The target is a Clan AA aspartic protease from Planctomycetota.

Target sequence: MTGSSGMIEGRIDNNVEAFVDLEIQLDDTTHTIAFLVDTGFNGFLSIPFRLVHQLGLPLSDVQQGVTADGRSSFFDTVELTVIWHGNPLTVQAQVLDEPLLGTRLLRGSKIEAAWIQGGMFQIELILDG

Starting antibody Fv, numbered sequentially along each chain: VH: EVQLVESGGGVVQPGRSLRLSCAASGFTFSGYVMHWVRQAPGKGPEWVAVINGRINKKHSADSVKGRFTISRDNSFNTLYLQMNSLGPEDTAVYYCAREGLEPLTRSEPPEEAFWGQGTLVTVSS VL: QSVLTQPPSVSGAPGQRVTISCTGSSSNIGDDDYIHWYQQLPGRAPKLLIFDNNKRPSGVPDRFSGSKSGTSASLAITGLQTEDEAYYYCQSSNYRLWRHVFGGGTKVTVL

Co-folded model of the target and the binder:
């Protein structure tokens, strides 16, 4: 669930992993997808092929990325419109094995988390002003 | 209760056309990827075509490409297969199948695939 | 010949274990492919038995199990029962390529 004032609430699950539910806009419908917050992922979002297939998302392009071991690789991408802090934001999502939320979307944010089962997790915009 | 009921099968001569229908009930039809699968007598199943629930993205097996067209009408919860230029090799029971769903959130269980009981198409001269 | 290769038949006595192999090329059973297994009794539609390599639908006994390794997959039936006599088909699905292929089937005979 997202807040309109620059606060997005998530939670810490039974495996002590942080998840945030984001709304994805598709034409005249919306879908809520749980994303694993992964600060080691340097993209905006990722979504697995099963969900690309299931939701009928058109593939955009093949993108080049760098894996954790430093090698170059290519990824399919899709365009997603996500509600980010109450506002629609269109991003290029990588097609990977899990729905991930990466540092490129977290840019400009402060994260607060209690790393225990069922703990709080929040993403707050850092506002100038 | 999920139900898929195929209809429109029958005996046709080679070269003719036939349109199959699949009436869906017990689930939100527009949310599922749908398939046609066929099974010739004494043989295993053969996948025929697939269509997503949101956009008209569809794909057909090479053996029927250009001859068969999958389509759907989400307002009437119906899946279709238009079969043109039928030959004896197209004789089979044709099944409508609902693809399973991966959960979108951690609180939802996965849903399994579901098949109808099929409709027989016989192409004979 | 079917795209996926299965033995035409296997047999076992009640209570025994049988396995059914399903093999293909790397383009038909690769890392991005999901294996499903179906049971088909005479005169009936195929019924899903195992999905996504090793998951069981609700209502399928735990004596049925699936696995996938490399370009091969296997269905195991333990505690074989007379009602397990049927045809079994593997399917390999690639959701990225929209490609779905089936094996030719294996008849399980209970002795």
């Amino acid at each position: 669930m997202t807040g309109s004032s620059g606060m997005i609430e998530g939670r810490i699950d039974n495996n002590v992993e942080a998840f945030v539910d984001l709304e994805i806009q598709l034409d005249d419908t919306t879908h809520t997808i749980a994303f694993l917050v992964d600060t080691g992922f340097n993209g905006f979002l990722s979504i697995p092929f099963r969900l690309v297939h299931q939701l009928g998302l058109p593939l955009s392009d093949v993108q080049q990325g760098v894996t954790a071991d430093g090698r170059s690789s290519f990824f399919d991408t899709v365009e997603l419109t996500v509600i980010w802090h109450g506002n629609p934001l269109t991003v290029q999502a990588q097609v990977l094995d899990e729905p991930l939320l990466g540092t490129r979307l977290l840019r400009g944010s402060k994260i607060e988390a209690a790393w225990i089962q069922g703990g709080m997790f929040q993403i707050e915009l850092i506002l100038d002003g | 209760e999920v139900q898929l009921v195929e209809s429109g099968g029958g005996v046709v001569q080679p070269g003719r056309s036939l349109r199959l229908s699949c009436a869906a009930s017990g689930f939100t039809f527009s949310g599922y990827v749908m398939h046609w699968v066929r099974q010739a007598p004494g043989k295993g199943p053969e996948w025929v075509a697939v269509i997503n629930g949101r956009i008209n993205k569809k794909h057909s097996a090479d053996s029927v490409k250009g001859r068969f067209t999958i389509s759907r009408d989400n307002s009437f919860n119906t899946l279709y297969l238009q079969m043109n230029s039928l030959g004896p090799e197209d004789t089979a029971v044709y099944y409508c199948a609902r693809e399973g769903l991966e959960p979108l959130t951690r609180s939802e269980p996965p849903e399994e695939a579901f098949w109808g009981q099929g409709t027989l198409v016989t192409v004979s001269s | 010949q079917s795209v996926l290769t299965q033995p035409p038949s296997v047999s076992g006595a009640p209570g025994q274990r049988v396995t059914i192999s399903c093999t293909g090329s790397s383009s038909n059973i690769g890392d991005d492919d999901y294996i499903h297994w179906y049971q088909q009794l005479p005169g009936r539609a195929p019924k899903l038995l195992i999905f996504d390599n090793n998951k069981r639908p609700s209502g399928v006994p735990d004596r049925f199990s699936g696995s996938k390794s490399g370009t091969s997959a296997s269905l195991a039936i333990t505690g074989l029962q007379t009602e397990d006599e049927a045809y079994y088909y593997c399917q390999s699905s690639n959701y990225r390529l929209w490609r779905h292929v089936f094996g030719g089937g294996t008849k399980v005979t209970v002795l």

Every structure and binding outcome described here is predicted by computation rather than measured.

## Design 1: VH 102

VH E102, in CDR-H3, lies against target R50 and forms a salt bridge with it, while its backbone hydrogen-bonds to target Q54. What happens with E to D at position 102?

Result: The swap is predicted to diminish binding, and no reliable pose emerges. Aspartate keeps the charge but is one carbon shorter, so reach may matter here.

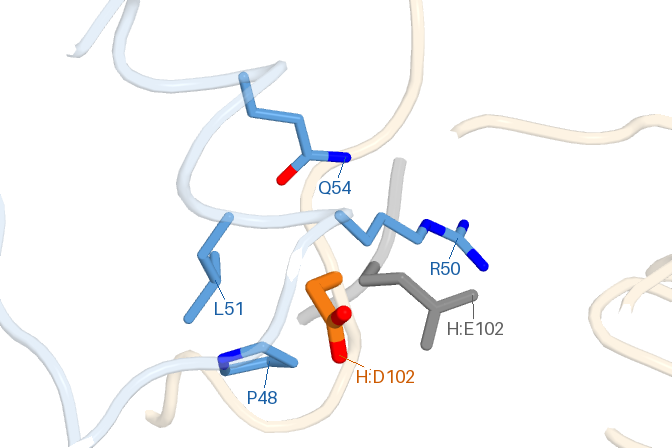
VH E to D at position 102 near target R50, L51 and Q54, with the old side chain gray, the new one orange and target residues blue. Here and below, any dashes link polar atoms that lie close in one sampled model; the description keeps to bonds found in a majority of the models.

## Design 2: VH 104

VH L104 rests on target I33 and L51 and shares a backbone hydrogen bond with target A34, in a strand. How does L to I at position 104 fare?

Result: It underperforms the starting design in silico, with no dependable placement on the target. Isoleucine is just as hydrophobic but branches closer to the backbone, which may spoil the fit.

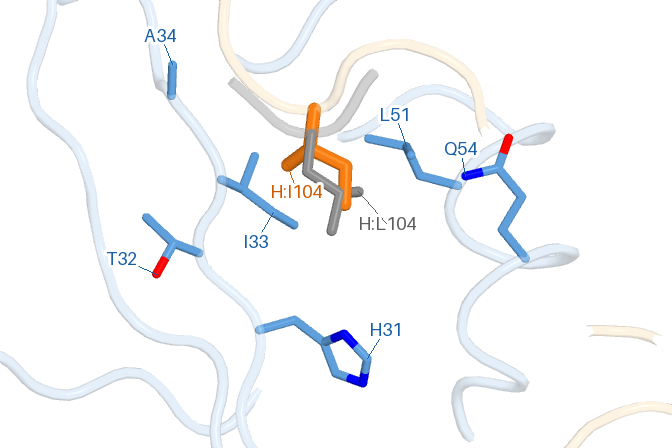
VH L to I at position 104, with target I33, A34 and L51.

## Design 3: VH 101 and VL 96

VH L101 touches target Q54, while VL R96 meets target F49 and pairs with target D76. What follows from L to I at VH position 101 plus R to S at VL position 96?

Result: The pair is predicted to be deleterious. The pose is too uncertain to reveal new contacts, and neither swap can be blamed alone.

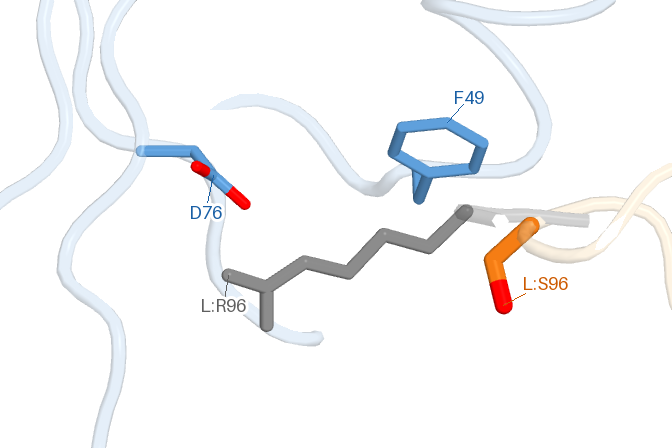
VL R to S at position 96, with target F49 and D76.

## Design 4: VH 102

VH E102 offers its negative charge to R50 on the target's helix. What does E to W at position 102 do?

Result: The swap is predicted to be neutral and is not kept. W102 lies against target R50 and L51 and retains the backbone bond to target Q54. The salt bridge goes, as does the backbone bond from VL Y95 to target H53. Added packing may offset these losses. Together with aspartate, this suggests that reach matters more than charge.

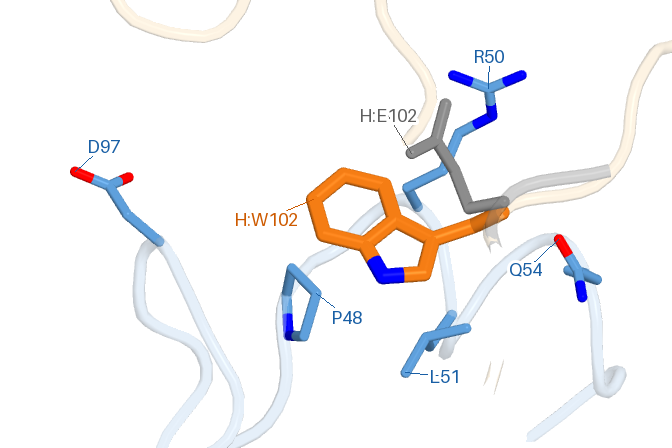
VH E to W at position 102, with target R50, L51 and Q54.

## Design 5: VH 54

VH R54, in CDR-H2, touches target L26, forms a salt bridge with target D27 and hydrogen-bonds to the backbone of target L55. How does R to L at position 54 compare?

Result: It is computed to be unfavorable. The leucine contacts only target L55. A short, nonpolar side chain can supply neither the salt bridge nor the hydrogen bond, which probably explains the decline.

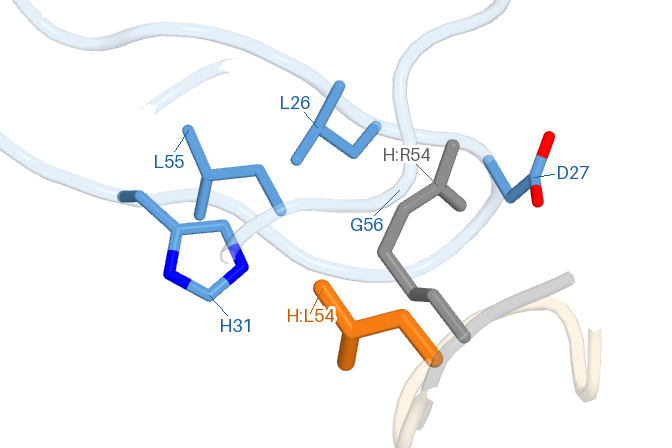
VH R to L at position 54, with target L26, D27 and L55.

## Design 6: VH 104

VH L104 sits on the hydrophobic patch formed by target I33 and L51. What is the effect of L to F at position 104?

Result: The swap is predicted to be damaging. F104 keeps those contacts and the backbone bond to target A34, and even reaches target L55, so contacts alone do not explain the loss. Since isoleucine also falls short, the site may prefer leucine's particular shape.

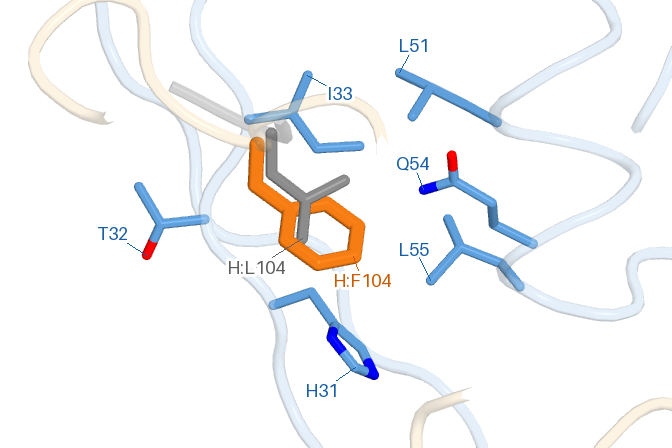
VH L to F at position 104, with target I33, L51 and L55.

## Design 7: VH 55 and 101

VH I55 leans on target G56, and VH L101 on target Q54. What comes of combining I to L at position 55 with L to E at position 101?

Result: This design underperforms in silico and yields no trustworthy pose. Placing a charge where leucine packed could be costly, but the two swaps cannot be separated.

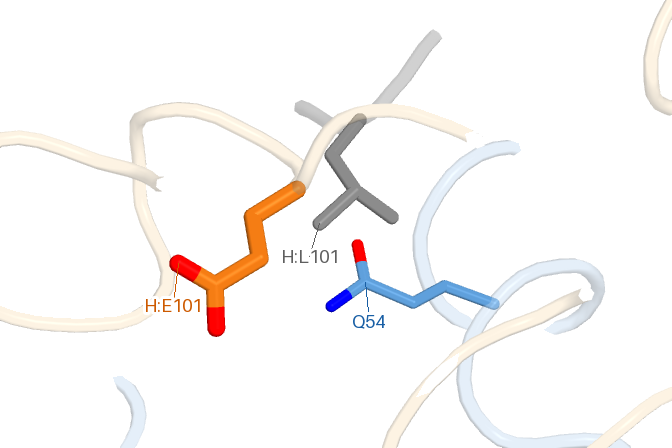
VH L to E at position 101, with target Q54.

## Design 8: VL 95

VL Y95, in CDR-L3, lies against target R50 and H53, and its backbone hydrogen-bonds to that histidine. Does Y to R at position 95 change anything?

Result: The swap is predicted to be tolerated, without gain, so the starting design remains the best design so far. R95 touches target F49, R50 and H53 but lacks the backbone bond. Its long side chain may stand in for the ring. Elsewhere, VH R54 loses its bond to target L55 and replaces VH I55 against target G56, whose backbone gains a bond from VH N56.

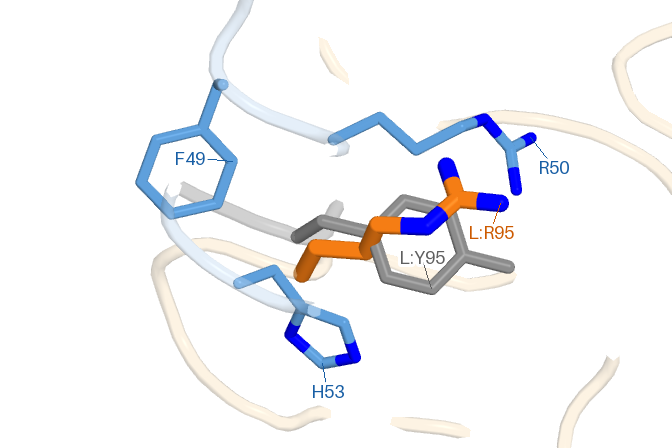
VL Y to R at position 95, with target F49, R50 and H53.

## Design 9: VH 33

VH V33, in CDR-H1, contacts target H53, as do VH E99, VL Y95 and VL W98. How does V to R at position 33 turn out?

Result: It is predicted to diminish binding sharply, and no convincing pose is found. With so many neighbors around target H53, there is probably little room for a long, charged side chain.

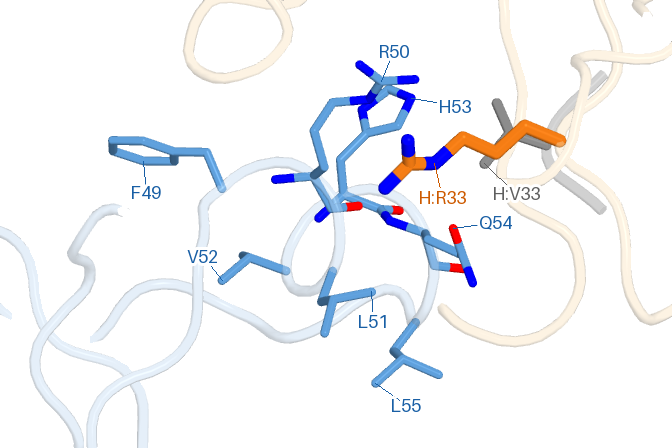
VH V to R at position 33, laid onto the earlier design's pose, with target H53 and its neighbors from F49 to L55.

## Design 10: VH 101 and 105

VH L101 meets target Q54 on the helix, and VH T105 meets target T32 on a strand. What happens with L to I at position 101 and T to R at position 105?

Result: The combination is computed to be unfavorable, and its pose is unresolved. Every design that replaces VH L101 has lost ground, hinting that this leucine matters, though each carries a second swap.

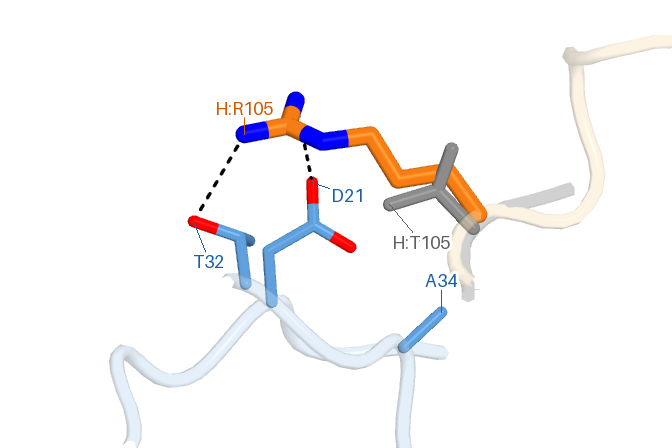
VH T to R at position 105, with target D21, T32 and A34.

## Design 11: VH 55 and VL 57

VH I55 touches target G56, while VL P57, in CDR-L2, has no stable target contact. What follows from I to T at VH position 55 plus P to A at VL position 57?

Result: The pair is predicted to boost binding, and both swaps are carried forward. VH T55 still touches target G56, VL A57 makes no lasting contact, and VH L104 now also reaches target H31. A smaller, polar threonine may suit the target's loop, or removing proline may relax the binder's, but neither swap is tested alone.

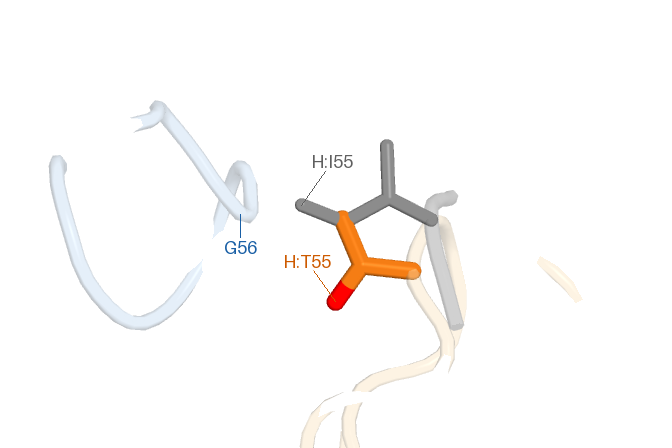
VH I to T at position 55, with target G56.

## Design 12: VH 52

In the best design so far, VH N52 of CDR-H2 hydrogen-bonds to the backbone of target H53. How does N to Q at position 52 fare?

Result: This swap is predicted to be beneficial and is kept. Q52 makes the same bond, so the contacts offer no clear explanation. Its extra carbon may let the amide bond with less strain.

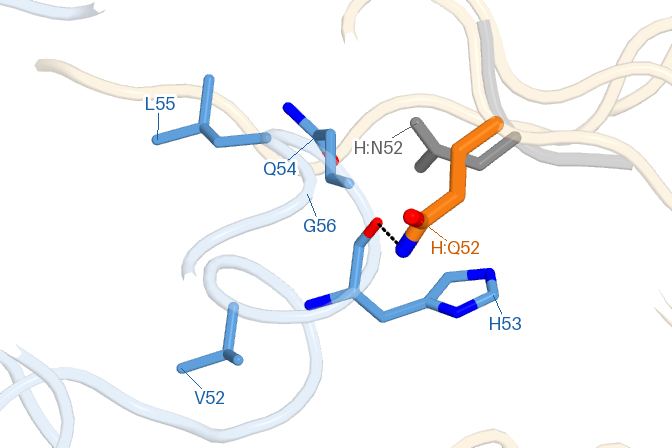
VH N to Q at position 52, with target H53, Q54 and G56.

## Design 13: VL 100

VL H100 belongs to CDR-L3 and makes no consistent contact with the target. What does H to L at position 100 do?

Result: It outperforms the best design so far in silico and is carried forward. L100 has no consistent target contact either. However, VH Q52 now bonds to the backbone of target Q54 and touches target G56, and VH E99 regains its packing against target H53. The effect is probably indirect, with leucine helping to settle the binding loops.

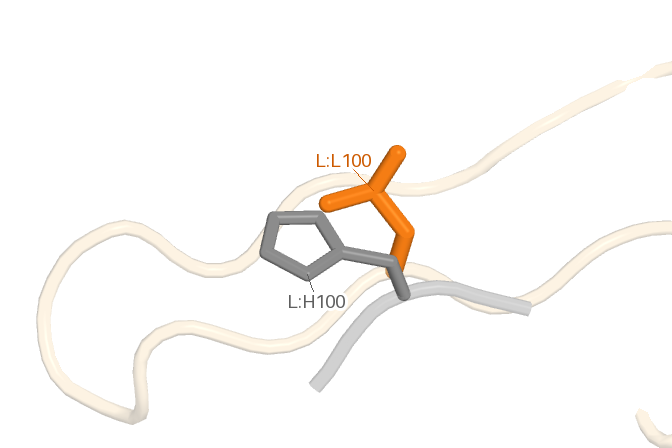
VL H to L at position 100, with no target residue near enough to be drawn.

## Design 14: VL 96

VL R96 lies against target F49 and forms a salt bridge with target D76. What is the effect of R to H at position 96?

Result: The swap is predicted to be neutral, and arginine stays. H96 still touches target F49, but the salt bridge disappears, along with a hydrogen bond from VL Y95 to target R50. The charge pair therefore seems dispensable, at least while the packing remains.

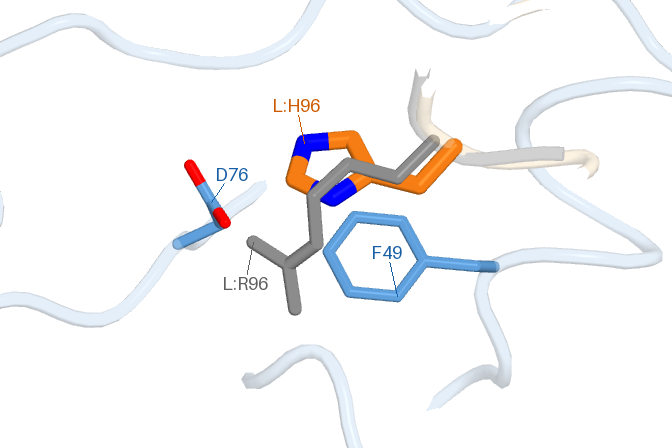
VL R to H at position 96, with target F49 and D76.

## Design 15: VH 105

VH T105 rests against target T32. How does T to G at position 105 compare?

Result: Glycine is predicted to be tolerated but brings no gain and is not kept. It only grazes target A34, while VH R106 gains contact with that alanine and VL Y34 with target R50. These contacts may make up for the missing side chain.

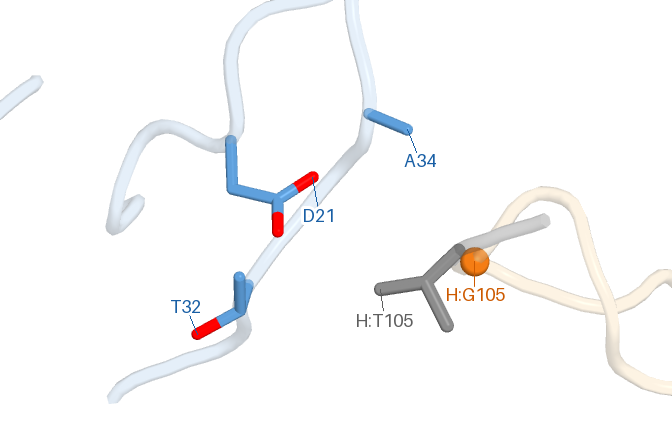
VH T to G at position 105, with target D21, T32 and A34.

## What this target wants

The best overall is design 13, which carries I to T at VH position 55, N to Q at VH position 52, P to A at VL position 57 and H to L at VL position 100. It far outperforms the start in silico, and its interface is predicted with moderate confidence.

Final sequence: VH: EVQLVESGGGVVQPGRSLRLSCAASGFTFSGYVMHWVRQAPGKGPEWVAVIQGRTNKKHSADSVKGRFTISRDNSFNTLYLQMNSLGPEDTAVYYCAREGLEPLTRSEPPEEAFWGQGTLVTVSS VL: QSVLTQPPSVSGAPGQRVTISCTGSSSNIGDDDYIHWYQQLPGRAPKLLIFDNNKRASGVPDRFSGSKSGTSASLAITGLQTEDEAYYYCQSSNYRLWRLVFGGGTKVTVL

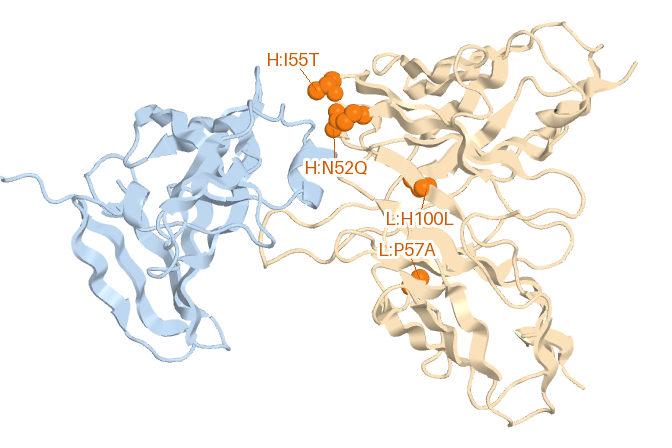
The final complex, with the target pale blue, the binder pale orange and side chains that differ from the start as orange spheres.

The predictions favor a binder that surrounds the target helix from F49 to L55. Target H53 is enclosed by compact VH V33, hydrogen-bonding VH E99 and aromatic VL Y95 and W98, with arginine tolerated at VL 95. Target R50 pairs with VL D52 and VH E102, where length seems more important than charge. VH L101 covers target Q54, and either arginine or histidine at VL 96 covers target F49.

Beside the helix, they favor leucine at VH 104, with its side chain on target H31, I33 and L51 and its backbone bonded to target A34. In CDR-H2 they favor long polar side chains: VH Q52 for the target's backbone and VH R54 for target D27. They also prefer leucine at VL 100 despite its lack of steady contact, and support VH T55 and VL A57 as a pair.

The predictions argue most strongly against arginine at VH 33, and also against aspartate at VH 102, leucine at VH 54, and isoleucine or phenylalanine at VH 104. Replacing VH L101 looks risky too, though that evidence comes only from paired swaps.